The target was a bacterial GYD family protein.

Target sequence: MPHYLQQVAYSQEGWEAIVTDPQNRIEAVRPVIEKLGGRIEAAWFSFGDYDIVVITDMPDNVSAAAIAMAFAAGGACKSVQTTPLISPDEAVQALRKAHECG

Starting minibinder sequence: SERALRYARIMALHLKFVRKALEEGSPEIGFYLWVAHKQWRGALEDYPRYFDREFVEEFLREADRVHDGSNEAIREVFRRYLPRLEEEVRRALS

Predicted structure:
């Protein structure tokens, strides 16, 4: 199943909710991801430009985009960036294919 | 503005949680640092005229320095900066 890096930044409203009712917000979104046929492979809170970093397994690009759209529509997130991932073995295969173009 | 005052009230609430966490020796002090770092960075980005930029940048550099360190290192940064962070929020709300 394809892997995606999903990076989430909270809106001001999202941060207000976190401070007033601290809880594991990653667990709150797990049912949404599972309803779309995916699962959370890994998740962390981050100090960078994004606040949460999640690696998801999703059936396809459309399902991964639906996660991002659902988060944006909920109002707690000001941005969501979704990046498809490839494995190290897939990266080697891509390099071999590029050599065949030469 | 109304959004800035609301933001500052939530910052004030979090600083009360930090103070309590320090008094109780909470093992979760790293999470409080993470929240504070995000709030004060956001304050400079979205409400720069309400807070002393140079002071907030100093706090953020210190938070960056200790975020993956020991709980005691994090507590020491909070103990040093908390009175001034509380003053910044109080002035923003006044």
């Amino acid at each position: 199943m394809p892997h995606y890096l999903q990076q989430v930044a909270y809106s001001q409203e999202g941060w207000e909710a976190i401070v007033t009712d601290p809880q594991n917000r990653i667990e709150a979104v797990r049912p949404v991801i599972e309803k779309l046929g995916g699962r959370i492979e890994a998740a962390w809170f981050s100090f960078g430009d994004y606040d949460i970093v999640v690696i998801t397994d999703m059936p396809d690009n459309v399902s991964a985009a639906a996660i991002a759209m659902a988060f944006a529509a909920g109002g707690a997130c000001k941005s969501v960036q979704t990046t498809p991932l490839i494995s190290p073995d897939e990266a080697v295969q891509a390099l071999r294919k590029a050599h065949e173009c030469g | 503005s109304e959004r800035a005052l609301r933001y500052a009230r939530i910052m004030a609430l979090h600083l009360k949680f930090v103070r309590k966490a320090l008094e109780e020796g909470s093992p979760e002090i790293g999470f409080y640092l993470w929240v504070a770092h995000k709030q004060w960075r956001g304050a400079l980005e979205d409400y720069p005229r309400y807070f002393d930029r140079e002071f907030v940048e100093e706090f953020l550099r210190e938070a960056d320095r200790v975020h993956d360190g020991s709980n005691e290192a994090i507590r020491e940064v909070f103990r040093r900066y908390l009175p001034r962070l509380e003053e910044e929020v109080r002035r923003a709300l006044s």

Every structure and every effect on binding described here came from computation rather than from an experiment.

The first trial made the substitutions Tyr7Leu/Ile10His in the binder, and the predicted affinity declined. In the starting design, these first-helix residues lay against a target helix, Tyr7 on Gln12 and Ile10 on Glu16 and Val19. The variant could not be placed reliably on the target, so its contacts were unknown. A polar histidine may have been a poor neighbor for the target's Val19, but neither substitution was tested alone. The starting sequence remained the working design.

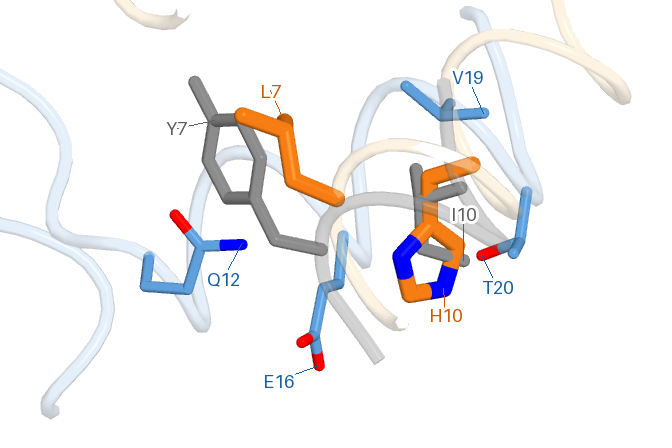
Tyr7Leu/Ile10His near the target's Gln12, Glu16, Val19 and Thr20, with old side chains in gray, new ones in orange and target residues in blue. Dashes in these pictures mark polar contacts in a single prediction; only those that persist from model to model count as bonds in the text.

According to the prediction, the Trp34Phe variant bound the target worse than the working design. From the binder's second helix, Trp34 had touched the target's Trp15, Phe45, Phe47 and Asp51 and hydrogen-bonded to the backbone of Ser46. No dependable model of the new complex emerged, but phenylalanine has a smaller ring and no side-chain donor, so it probably gave up both surface and the hydrogen bond.

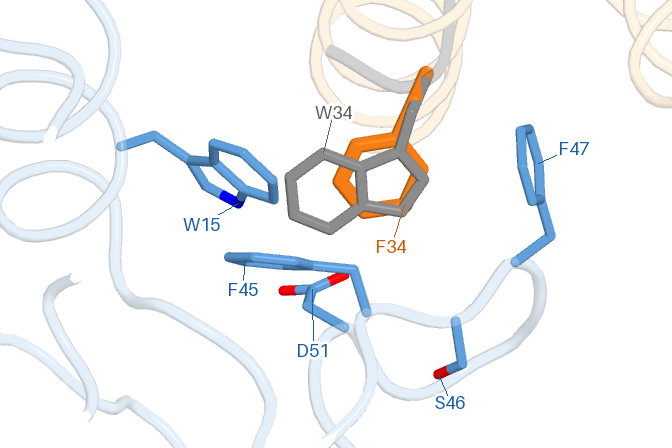
Trp34Phe among the target's Trp15, Phe45, Ser46, Phe47 and Asp51.

The Arg6Lys variant, set against the working design, was a weaker predicted binder. Arg6, in the binder's first helix, had rested against the target's Glu16 and formed a salt bridge with it. Lysine kept the positive charge, which suggested that arginine's reach or its broad guanidinium group also mattered, although the variant's placement was too uncertain to confirm this.

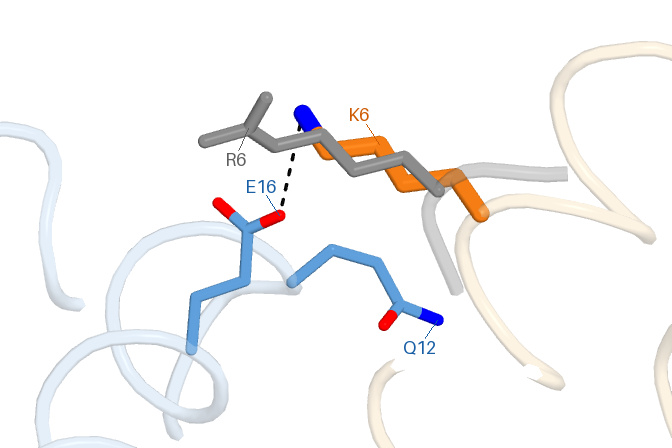
Arg6Lys beside the target's Gln12 and Glu16.

Under His67Trp, computed affinity for the target went down. His67 had extended from the binder's third helix to Phe47, in a target loop. Tryptophan often pairs well with phenylalanine, but its double ring may have been too bulky here. The modelling left its position unresolved.

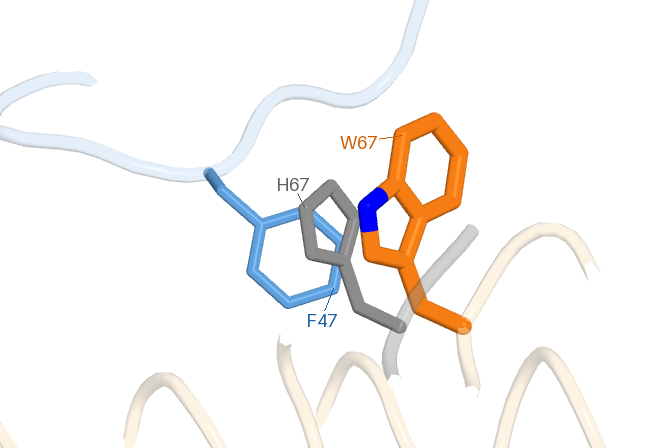
His67Trp next to the target's Phe47.

The Leu33Thr variant was predicted to bind the target worse. Leu33, in the binder's second helix, had made no consistent contact with the target, and the variant had no well-defined binding mode, so contacts did not explain the result. Threonine favors helices less than leucine does and might have unsettled the segment carrying Trp34.

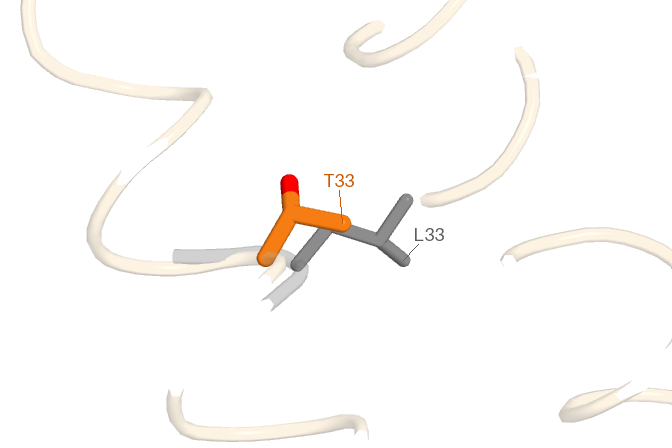
Leu33Thr in the binder, with no target residue close enough to be drawn.

For the Lys38Asn variant, the predicted affinity declined. From the binder's second helix, Lys38 had lain along the target's Trp15, Phe47 and Asp51, formed a salt bridge with Asp51, and hydrogen-bonded to the backbone of Ser46, Gly48 and Tyr50. Such a cluster of oxygen atoms suits a positive amine on a long stalk. The variant's contacts could not be established, but a short, neutral asparagine was unlikely to reproduce them all.

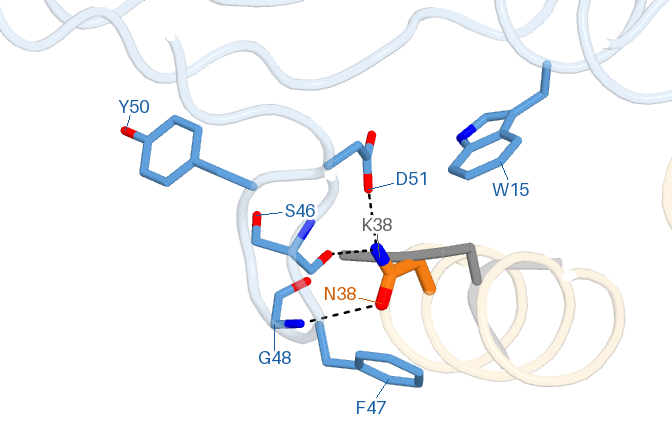
Lys38Asn with the target's Trp15, Ser46, Phe47, Gly48, Tyr50 and Asp51.

According to the prediction, Ile10Ala/Leu13Ile bound less well than the working design. Both original first-helix residues had touched the target's Val19, with Ile10 also meeting Glu16. Shortening one side chain and moving the branch of the other may have loosened the nonpolar cover over Val19. No trustworthy complex was obtained, and the separate effects remained unknown.

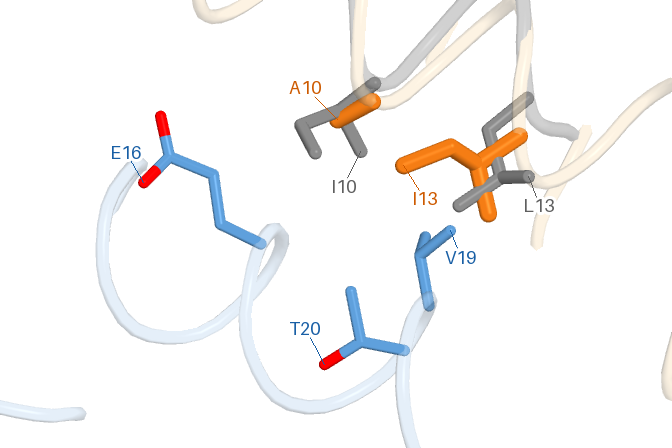
Ile10Ala/Leu13Ile near the target's Glu16, Val19 and Thr20.

Set against the working design, Tyr47Trp was a weaker binder in the modelling. Tyr47, in a binder loop, had hydrogen-bonded to the target's Gln12. Tryptophan lacks the terminal hydroxyl and carries its donor elsewhere, so loss of that bond was a plausible cause, though the variant's geometry was uncertain.

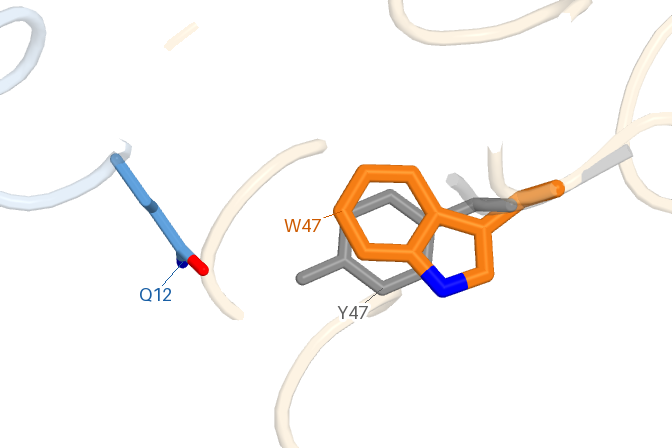
Tyr47Trp beside the target's Gln12.

Under His67Lys, predicted affinity fell. A flexible, charged chain replaced the flat binder ring that had met the target's Phe47. Lysine can interact favorably with aromatic rings, but no settled arrangement emerged here, and it may have offered a poorer packing surface.

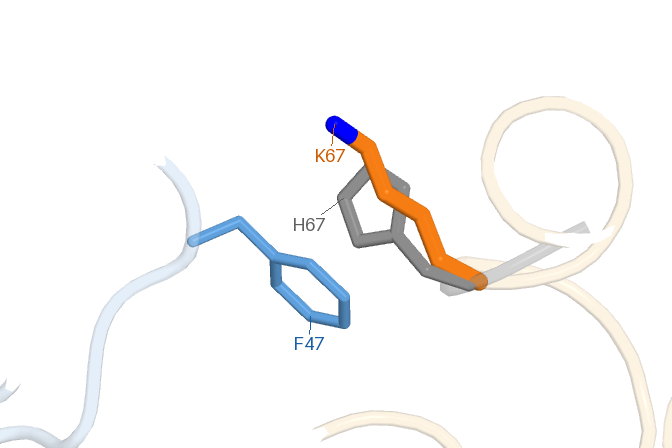
His67Lys next to the target's Phe47.

The His67Met variant was also expected to bind worse. Methionine offered the target's Phe47 a nonpolar partner, yet this variant could not be positioned with confidence either. Hydrophobic character alone apparently did not replace the histidine ring.

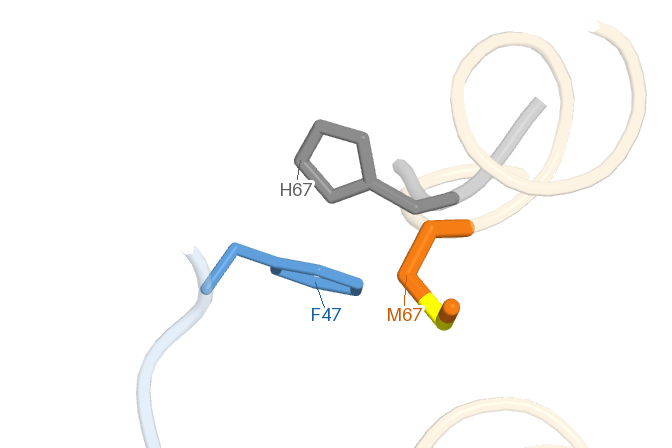
His67Met next to the target's Phe47.

For Lys38His/His67Met, the computed affinity declined steeply. No reliable complex was available, but histidine, shorter and mostly neutral, probably could not maintain the bonds from binder Lys38 to the target's Asp51 and loop backbone. The drop exceeded that for His67Met alone, which pointed to an added cost at position 38. The working design was still the starting sequence.

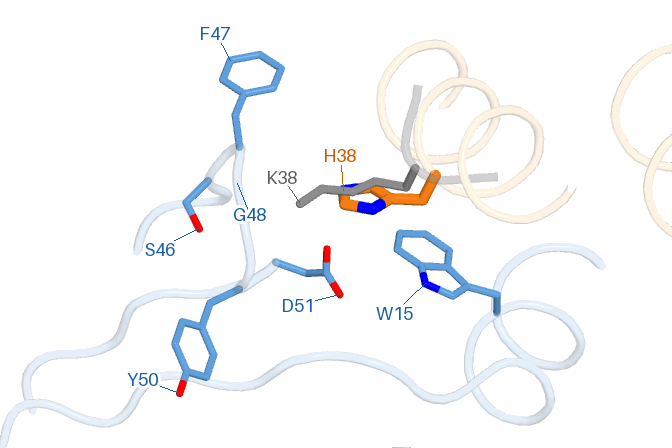
Lys38His with the target's Trp15, Ser46, Phe47, Gly48, Tyr50 and Asp51.

According to the prediction, the Gln39Leu variant bound the target far better than the working design. Gln39, in the binder's second helix, had only grazed the target's Val19, whereas leucine settled against Trp15. Exchanging a polar amide for a hydrocarbon probably improved burial of that ring, which binder residues Trp34, Val35 and Lys38 already touched. Gln39Leu was carried forward.

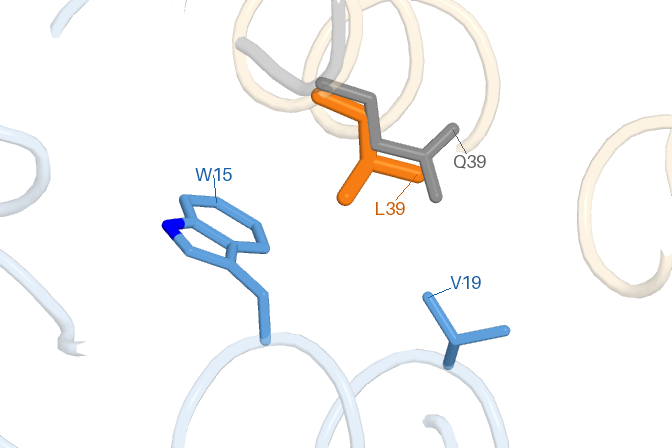
Gln39Leu near the target's Trp15 and Val19.

The Leu39Val variant, set against this new working design, was a weaker predicted binder. Valine still reached the target's Trp15, but being shorter, it may have filled the space less fully. Elsewhere, binder Leu13 gained a contact with the target's Thr20 while binder Phe17 lost its contact with Val19, suggesting a shift of the first helix. Leu39 was retained.

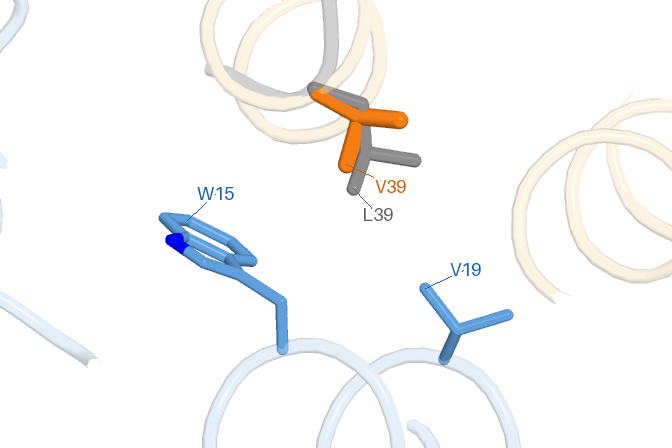
Leu39Val near the target's Trp15 and Val19.

Under Phe17Asn, modelled affinity went up. Phe17, in the binder's first helix, had leaned on the target's Val19, and asparagine instead hydrogen-bonded to that residue's backbone. With binder Ile10, Leu13 and His14 already around Val19, a polar partner for the backbone may have been worth more than further nonpolar contact. Phe17Asn joined Gln39Leu in the working design.

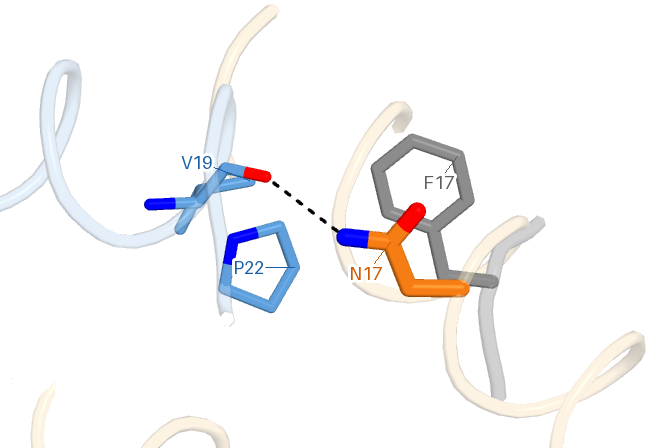
Phe17Asn beside the target's Val19 and Pro22.

The His67Tyr variant was predicted to bind about as well as the working design. Tyrosine lay against the target's Phe47 as histidine had, consistent with a single flat ring suiting this position. However, tryptophan, lysine and methionine had been tried in the starting design, which may have been less tolerant of change. His67 stayed.

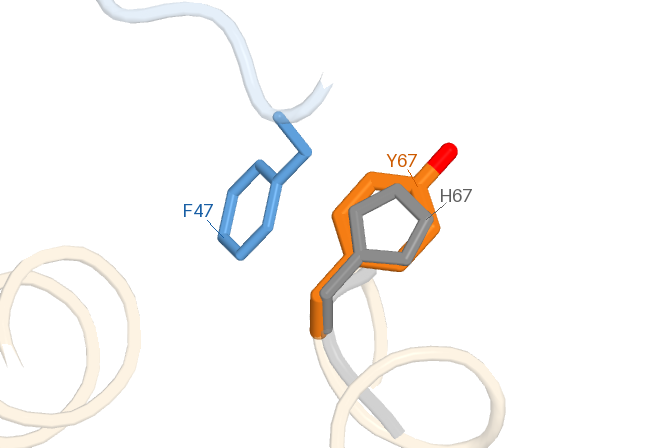
His67Tyr next to the target's Phe47.

For the Leu39Tyr variant, predicted affinity dropped sharply. Tyrosine touched the target's Val19 as well as Trp15, but polar contacts disappeared elsewhere. Binder Arg3 lost its backbone hydrogen bond with the target's Gln12 and its salt bridge with Glu13, and binder Arg41 lost a hydrogen bond to the target backbone at Gly48. The large ring may have wedged the partners out of alignment. Leucine, apparently the best match in size and polarity, was kept.

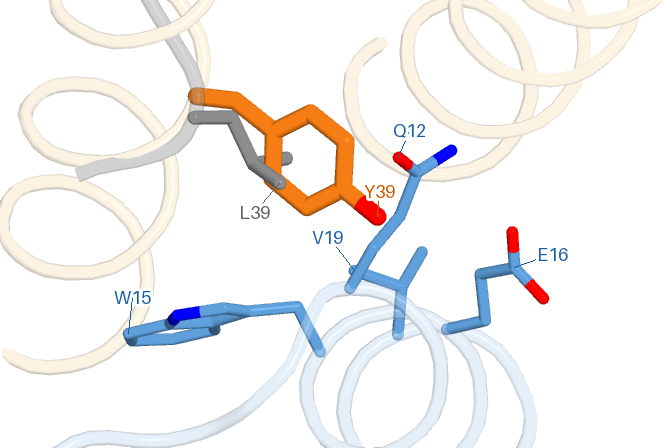
Leu39Tyr among the target's Gln12, Trp15, Glu16 and Val19.

According to the prediction, His37Tyr/Asp64Leu bound better than the working design. In the binder's second helix, Tyr37 kept histidine's contact with the target's Phe47. In the third, Leu64 pressed against the same ring, which aspartate had scarcely reached. Binder Lys38 no longer touched Phe47, but a more nonpolar enclosure around the ring may have outweighed that loss. Neither substitution was isolated, and both were carried forward.

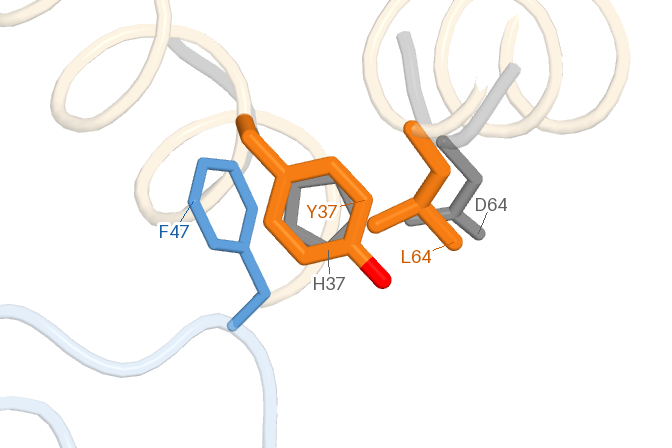
His37Tyr/Asp64Leu around the target's Phe47.

Set against the updated working design, Trp34Leu was a weaker computed binder. Leucine retained contact with the target's Phe45 and Phe47 but lost Trp15, Asp51 and Ile52, along with the hydrogen bond to the Ser46 backbone. Binder Lys38 regained its contact with Phe47, apparently without compensating. Together with Trp34Phe, this suggested that the site favored tryptophan's combination of breadth and a hydrogen-bond donor. Trp34 stayed.

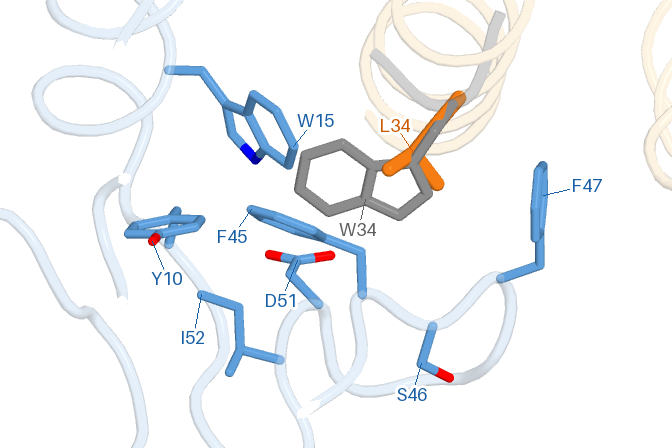
Trp34Leu among the target's Tyr10, Trp15, Phe45, Ser46, Phe47, Asp51 and Ile52.

Under Gly25Arg/Arg49Glu, predicted affinity held steady. Both positions lay in binder loops and made no lasting contact with the target before or after, which probably explained why the charge changes mattered so little. The pair was not adopted.

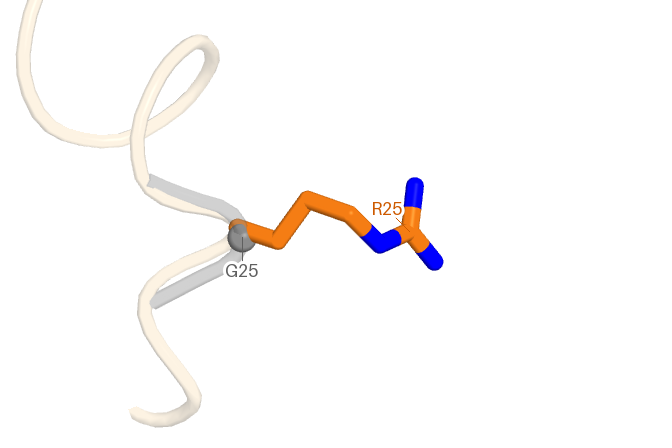
Gly25Arg in the binder, with no target residue near enough to be drawn.

The best design overall was Phe17Asn/His37Tyr/Gln39Leu/Asp64Leu. It was predicted to bind far better than the starting design, and its interface was modelled with confidence.

Final sequence: SERALRYARIMALHLKNVRKALEEGSPEIGFYLWVAYKLWRGALEDYPRYFDREFVEEFLREALRVHDGSNEAIREVFRRYLPRLEEEVRRALS

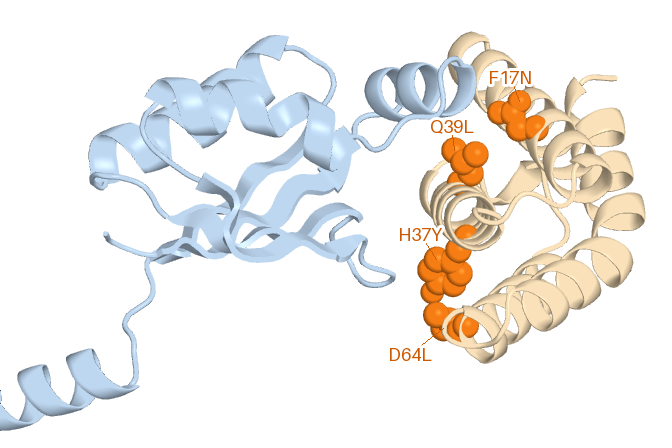
The whole final complex, with the target in pale blue, the binder in pale orange and the side chains that differ from the start as orange spheres.

The predictions favored a binder whose second helix engaged the target's Trp15 and the stretch from Phe45 to Ile52. Binder position 34 called for tryptophan, spanning the aromatic residues and bonding to the backbone, and position 38 for lysine, reaching the target's Asp51 and loop backbone. At position 39, a medium-sized nonpolar leucine against the target's Trp15 gave the largest predicted gain. Around the target's Phe47, the preferred arrangement paired binder Tyr37 and Leu64 with histidine at 67, where tyrosine had done about as well before that pair was added.

Along the target helix, the predictions favored binder Ile10 and Leu13 over Val19, with Asn17 bonding to its backbone. The best design also kept Arg3 and Arg6 opposite the target's Glu13 and Glu16, and binder Tyr47 bonded to the target's Gln12. The predictions disfavored smaller side chains at binder position 34, shorter neutral ones at 38, polar, short or bulky ones at 39, and tryptophan or flexible chains at 67. Even the conservative Arg6Lys and Tyr47Trp, and Leu33Thr outside the direct contacts, lowered the expected affinity of the starting design.